# A minibinder on the helices of a GatB/YqeY domain

The surface covered by this binder was almost entirely helical, with leucine, alanine and phenylalanine side chains lying among charged and polar ones. It belonged to the target, a GatB/YqeY domain-containing protein from a Paceibacterota bacterium. Nothing here was measured: every structure and every effect on binding was predicted.

Target sequence: MSLQEQLMDEMKTAMKAKDLVRLNIIRLIRSEVKNFEIDHGLADDPTVEKLIKKMLNQQLDALEDFKKAGREDLINEAEAEIKVLKSYLPEQVSDQELEKFIQEFVNKSDLKDFGPLMGKITKELAAKADGSRVATMLKKVLAN

Starting binder, 64 residues: MSLEEEIFARGLKFLESYPGITDRGAEEFVRRFIRKYEDESGFSIPAWMVAFRREFFRFLDERE

Binder helix 3 supplied most of the starting interface. Its A47 and V50 lay against target A62 and F66, its R54 and R58 paired with target glutamates, and its F57 and D61 reached the helix bearing target R27 and L28. The preceding binder loop contributed E40, F43 and S44. Each candidate was made from the best design so far, called the incumbent, and compared with it.

## The loop and helix 3

For the F43→L/R53→Y/R58→E candidate, the predicted strength of binding shrank. In the incumbent, loop residue F43 rested on target F66, A69 and L74, while in helix 3 R53 lay against target L28 and R58 formed a salt bridge with target E77. The candidate could not be placed reliably, so its contacts were unknown. A glutamate facing E77 might have been repelled, but any of the mutations could have contributed, and none was kept.

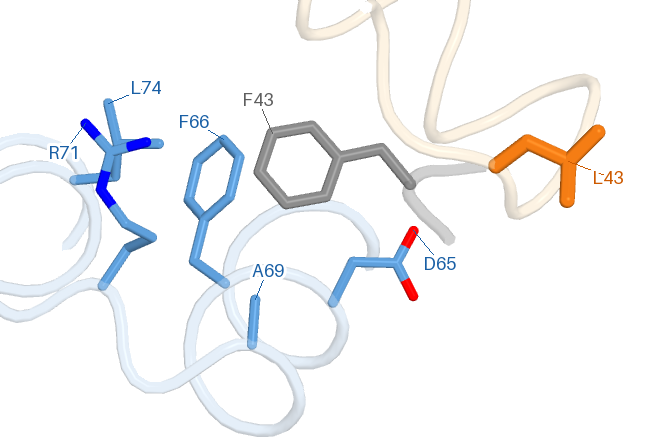
F43→L laid onto the incumbent's pose near target F66, A69 and L74, with the old side chain gray, the new one orange and target residues blue. Each close-up shows one of several predicted models, with close polar atoms joined by dashes; the text follows the consensus of the predictions, so the two can differ.

The predicted affinity with S44→G about equalled that of the incumbent, which stayed in place. This loop serine had hydrogen-bonded to target D65 through both backbone and side chain. Glycine kept the backbone bond, and binder P46 gained packing against target D61. The hydroxyl therefore seemed dispensable.

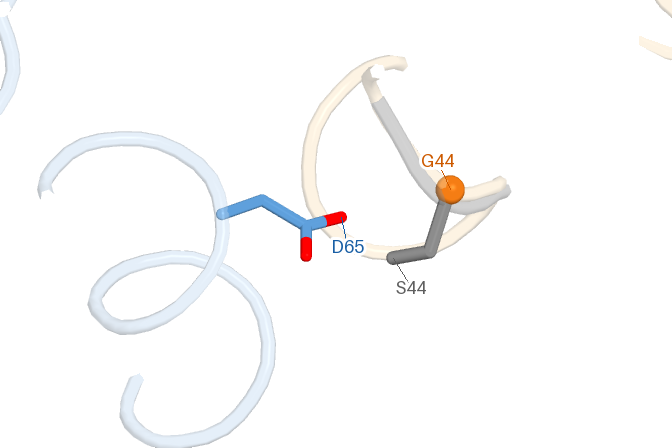
S44→G beside target D65.

Judged against the incumbent, the S17→K/P46→T candidate's modelled hold on the target was firmer, and it became the new incumbent. Early in helix 3, P46 had only grazed target Q58 and A62, whereas threonine packed against Q58. In helix 1, lysine gave up the serine's hydrogen bond to target S31.

The binder also shifted. Its R24 gained packing with target N35 and a salt bridge to target D39, while its E27 approached the like-charged target E32. Binder F14 left target L28, binder E40 lost its bridge to target R71, and binder R54 stopped packing against target E77. With so much rearranged, neither mutation could take the credit alone.

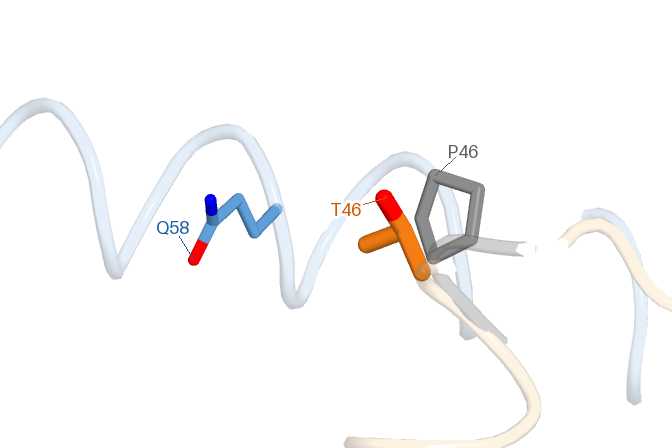
P46→T beside target Q58.

Given T46→R/A47→R/A51→F, predicted binding dropped steeply, and the mutations were discarded. All three sites lay on the contact face of helix 3: T46 against target Q58, A47 against target A62, D65 and F66, and A51 against target F66 and L74. No dependable pose emerged. Small side chains let helices approach closely, so these bulky replacements plausibly held the surfaces apart.

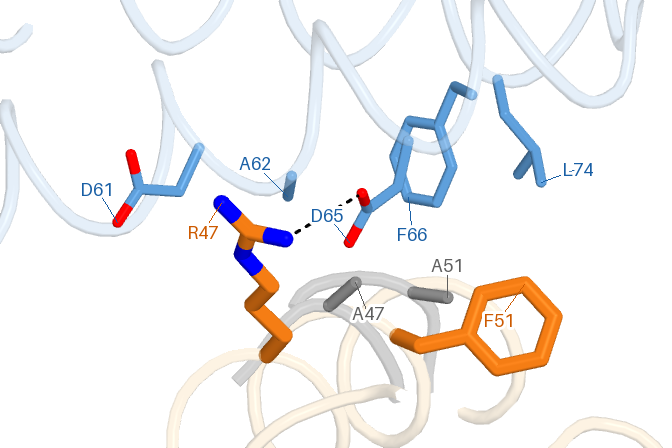
A47→R and A51→F with target A62, D65, F66 and L74.

In the predictions, G42→L/F57→L/F59→E appeared to boost binding, and all three were carried forward. In helix 3, F57 had lain against target R27 and L28; the smaller leucine, still hydrophobic, met target N24 and L28. Loop position 42 only brushed target D65 before and after, and position 59 in helix 3 had no lasting contact in either form.

The pose moved again. Binder F14 returned to target L28, binder K17 hydrogen-bonded to target S31, and binder E40 regained target R71. Binder R24 lost its contacts, and binder E27 moved away from target E32. The gain may have come from this overall reseating.

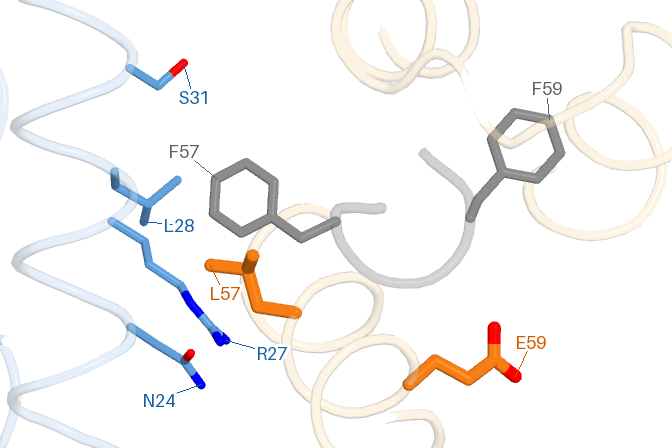
F57→L and F59→E with target N24, R27, L28 and S31.

## Around target D65 and F66

With F43→L alone, the computed strength of binding shrank, so phenylalanine stayed. From the loop, its ring had spanned target D65, F66 and L74. Leucine kept D65 and F66 but no longer reached L74. This isolated mutation suggested that hydrophobic character was not enough here, and that the side chain also needed the size to cover the patch.

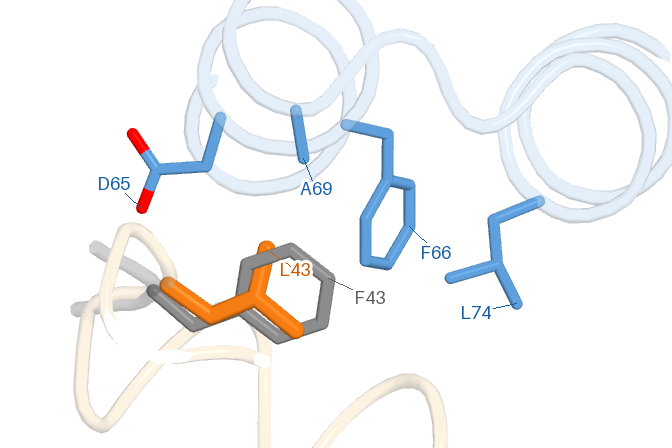
F43→L with target D65, F66, A69 and L74.

The affinity predicted for Y37→H/V50→A trailed far behind the incumbent's, and the pair was dropped. In helix 3, V50 had nestled among target Q59, A62 and F66, which alanine scarcely reached. In helix 2, histidine lost the tyrosine's faint contact with target R71 and L74. New packing between binder L42 and target A69 did not compensate. A gap left by the valine's methyl groups seemed a likely cause, although the mutations were not tried separately.

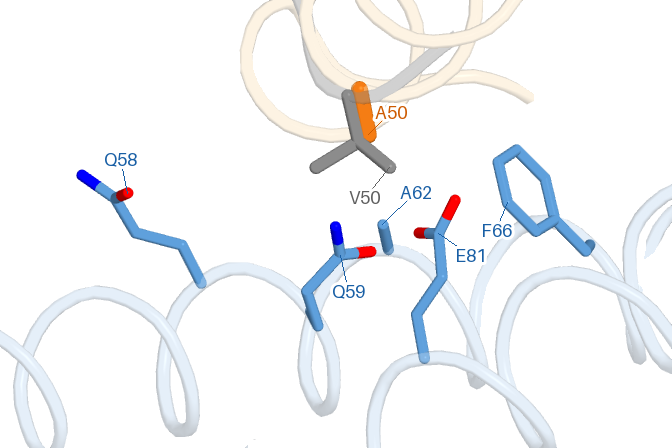
V50→A with target Q59, A62 and F66.

Against the current incumbent, S44→G gave a firmer predicted hold, and glycine was adopted. As before, the side-chain hydrogen bond to target D65 vanished while the backbone bond survived. These contacts did not explain why a previously neutral mutation now helped. Glycine permits unusual backbone angles, which may have mattered more once binder L42 and T46 were nearby.

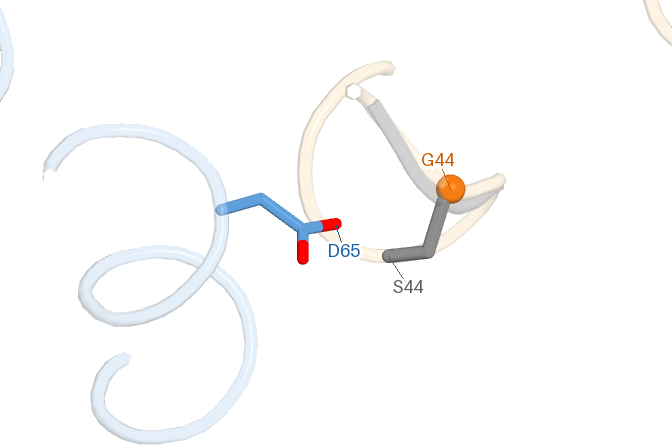
S44→G in the binder loop, with target D65.

## The flanks near target R71 and R27, and helix 2

Modelled binding fell sharply given E40→R/T46→V/E64→D, and the incumbent stood. Loop residue E40 had formed a salt bridge with target R71, T46 had packed against target Q58 and D61, and terminal E64 had paired with target R27. The candidate's placement was too uncertain to assign contacts. Arginine at 40 would have faced another positive charge, a plausible penalty, though the lost threonine hydroxyl or the shorter acid at 64 could also have mattered.

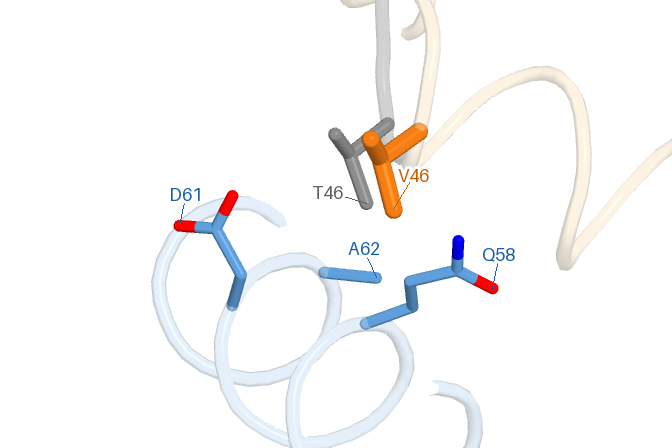
T46→V laid onto the incumbent's pose, with target Q58, D61 and A62.

F14→I/G44→H/D61→F appeared to compromise predicted binding severely and was not kept. F14 in helix 1 had covered target L28, and the G44 backbone had bonded to target D65. Binder D61, late in helix 3, had made a hydrogen bond to target N24 and a salt bridge to target R27. Phenylalanine could supply neither polar interaction, but without a trustworthy pose the blame could not be apportioned.

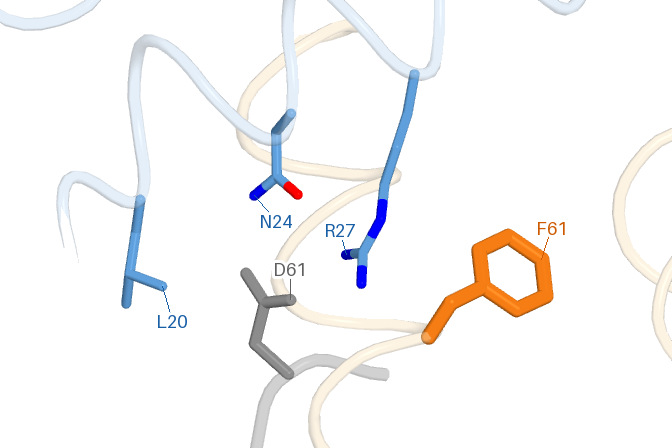
Binder D61→F laid onto the incumbent's pose, with target L20, N24 and R27.

For G25→E, the predicted strength of binding persisted at about the same level, and glycine was retained. Neither residue at this helix 2 position made sustained contact with the target, so the added charge presumably had little to act on.

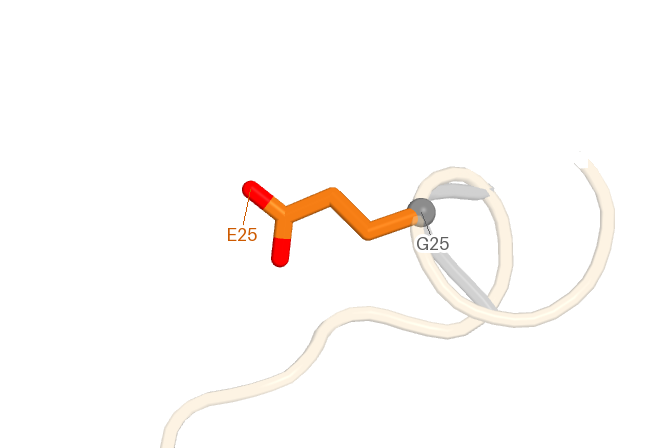
G25→E, with no target residue close enough to be drawn.

The computed affinity with E40→Q/L42→F/L57→H fell far short of the incumbent's, and the candidate was set aside. In the loop, neutral glutamine lost the salt bridge to target R71 and only skimmed that residue and target A69, while phenylalanine at 42 met target K68 and A69 just as leucine had. Histidine at 57 kept target N24 but lost L28.

Elsewhere, binder F14 also left L28 and binder E64 lost target R27, although binder R53 gained a bridge to target E81. The decline probably reflected weaker charge pairing together with poorer cover of the hydrophobic L28.

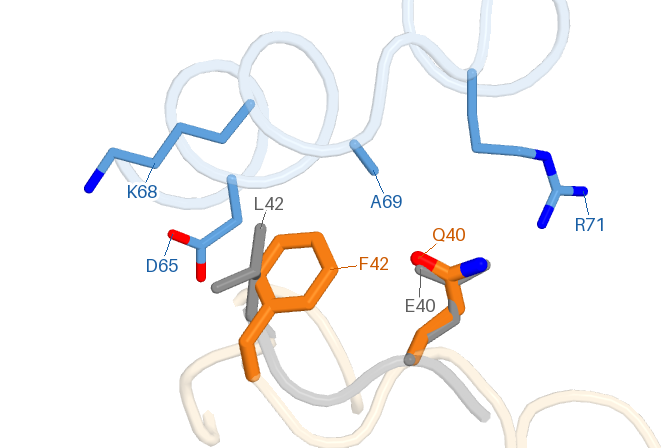
L42→F and E40→Q with target D65, K68, A69 and R71.

## Charged positions and the binder's outer surface

Compared with the incumbent, R53→K/R58→K/E64→Q had a firmer predicted hold and took its place. In helix 3, K53 kept the packing against target L28 but lost the arginine's hydrogen bond to target Q58. K58 kept the salt bridge to target E77 without the accompanying packing. At the terminus, Q64 gave up the bridge to target R27 and hardly touched it. Contacts were lost, so they offered no explanation for the improvement.

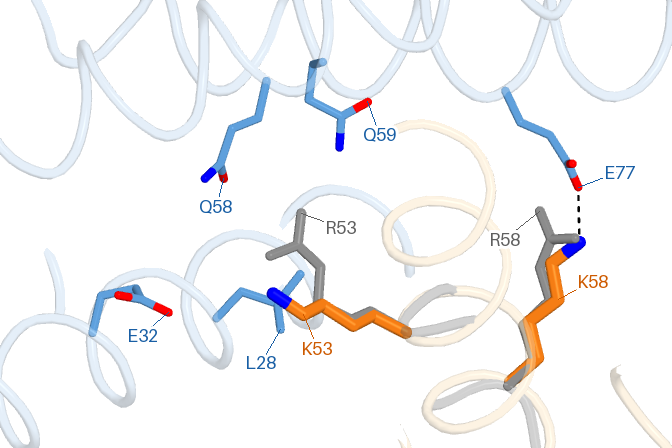
R53→K and R58→K with target L28, Q58 and E77.

Given R10→A/I34→L/E40→D, expected binding dropped a long way, leaving the incumbent unchanged. R10 in helix 1 and I34 in helix 2 had no persistent target contacts, whereas E40 had both packed and paired with target R71. No convincing pose was found. The shorter aspartate might have reached R71 less well, and the other mutations might have disturbed the binder's own fold.

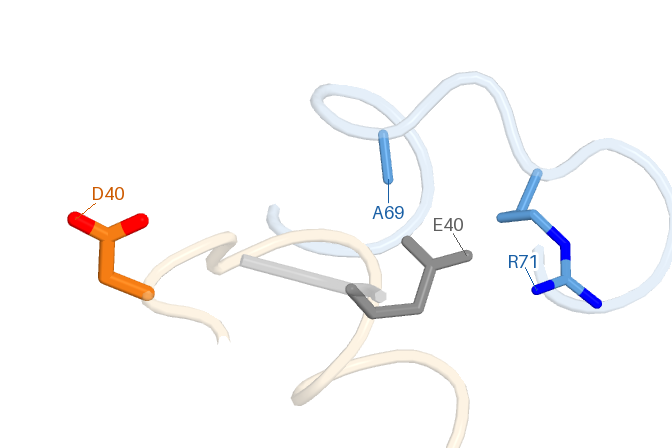
E40→D laid onto the incumbent's pose, with target A69 and R71.

Binder D61→N appeared neutral for predicted binding and was not adopted. The aspartate had packed against target L20, hydrogen-bonded to target N24 and formed a salt bridge with target R27. Asparagine lost the packing and the charge but hydrogen-bonded to both N24 and R27. A polar group of similar size thus seemed sufficient.

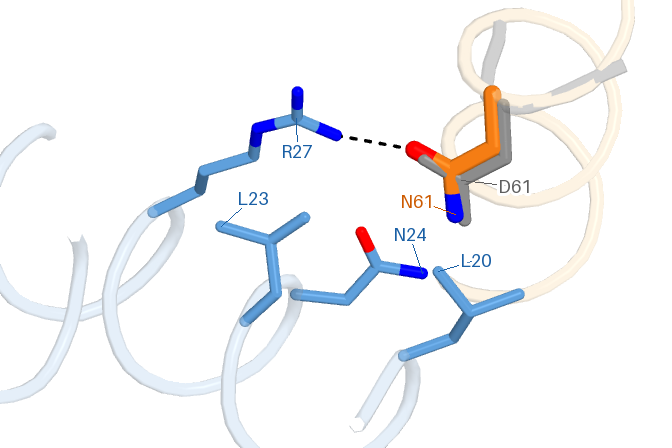
Binder D61→N with target L20, L23, N24 and R27.

For E28→S/E40→D, the modelled strength of binding declined, and both glutamates stayed. Position 28 in helix 2 had no stable target contact before or after. Aspartate at 40 preserved the salt bridge to target R71 but lost the packing against it. Glutamate's extra methylene may therefore have mattered alongside its charge, although an indirect effect of E28→S was not excluded.

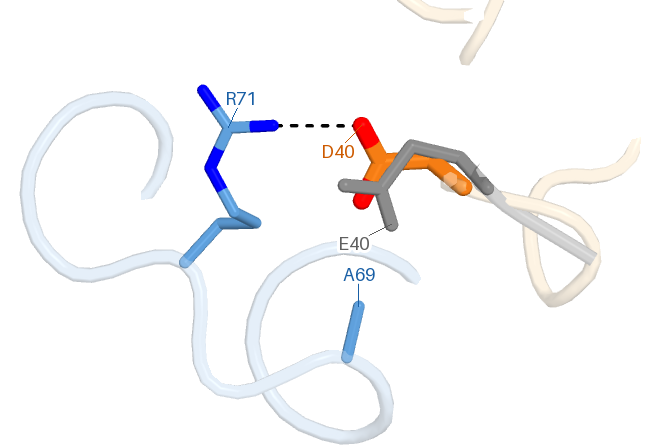
E40→D with target A69 and R71.

The affinity predicted with E16→L/R24→E/F52→L roughly matched that of the incumbent, which was retained. These positions, in helices 1, 2 and 3 respectively, did not engage the target steadily in either design. That probably explained why even a charge reversal was tolerated.

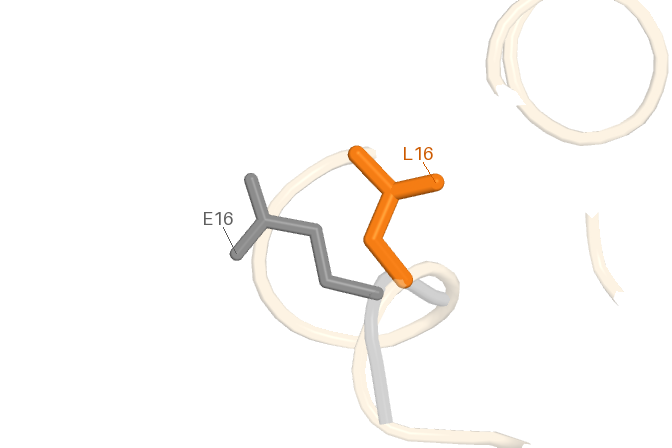
E16→L, with no target residue near enough to be shown.

## The contact face of helix 3

Judged against the incumbent, the A47→M/A51→R/Q64→E candidate's computed hold was far looser, and it was rejected. A47 had fitted against target A62, D65 and F66, while A51 had lightly touched target F66 and terminal Q64 had grazed target R27. The new contacts could not be established. Glutamate at 64 had been present in earlier incumbents, so crowding at the alanine sites seemed the likelier cause.

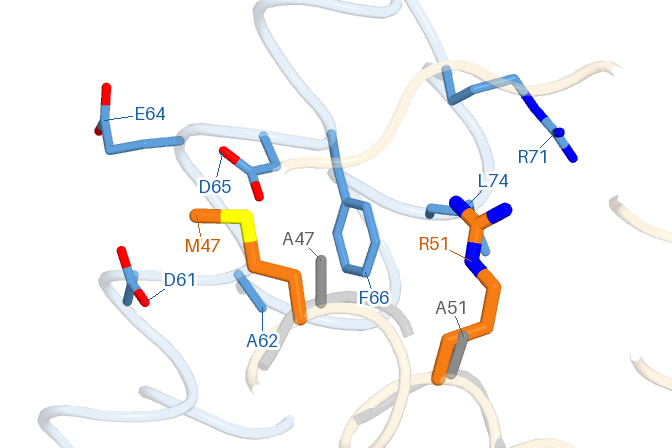
A47→M and A51→R laid onto the incumbent's pose, with target A62, D65, F66 and L74.

## The whole interface

The best design overall carried S17→K/G42→L/S44→G/P46→T/R53→K/F57→L/R58→K/F59→E/E64→Q. It was predicted to bind far better than the starting design, and its interface was modelled with confidence.

Final binder: MSLEEEIFARGLKFLEKYPGITDRGAEEFVRRFIRKYEDESLFGITAWMVAFKREFLKELDERQ

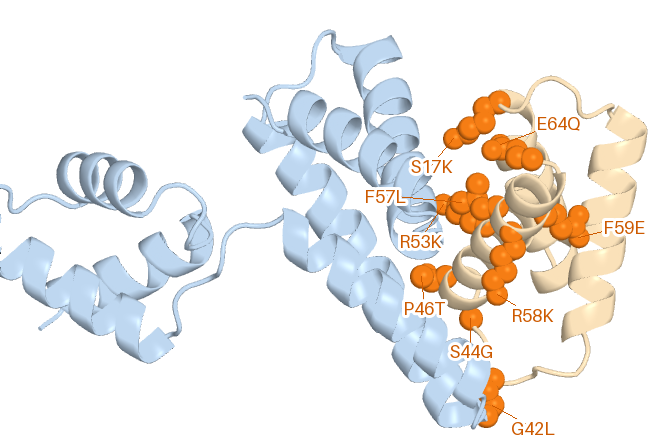
The final complex, with the target pale blue, the binder pale orange and side chains that differ from the start as orange spheres.

The predictions favored a close hydrophobic fit around target A62, F66 and L74: an aromatic ring at binder 43, valine at 50, and small residues at 47 and 51. Nearby, they favored threonine at binder 46 against target Q58 and, in the later setting, glycine at binder 44 with its backbone bonded to target D65. Of these preferences, only those at 43 and 44 rested on single mutations.

Beyond that patch, the favored design covered target L28 with binder F14, K53 and L57. It offered glutamate at binder 40 to target R71, positive side chains at binder 54 and 58 to the acidic patch of target E77 and E81, and aspartate at binder 61 to target N24 and R27, where asparagine served about as well. The predictions disfavored candidates that enlarged binder 47 and 51, shrank 43 or 50, put histidine at 57 or phenylalanine at 61, or shortened, neutralized or reversed the acid at 40.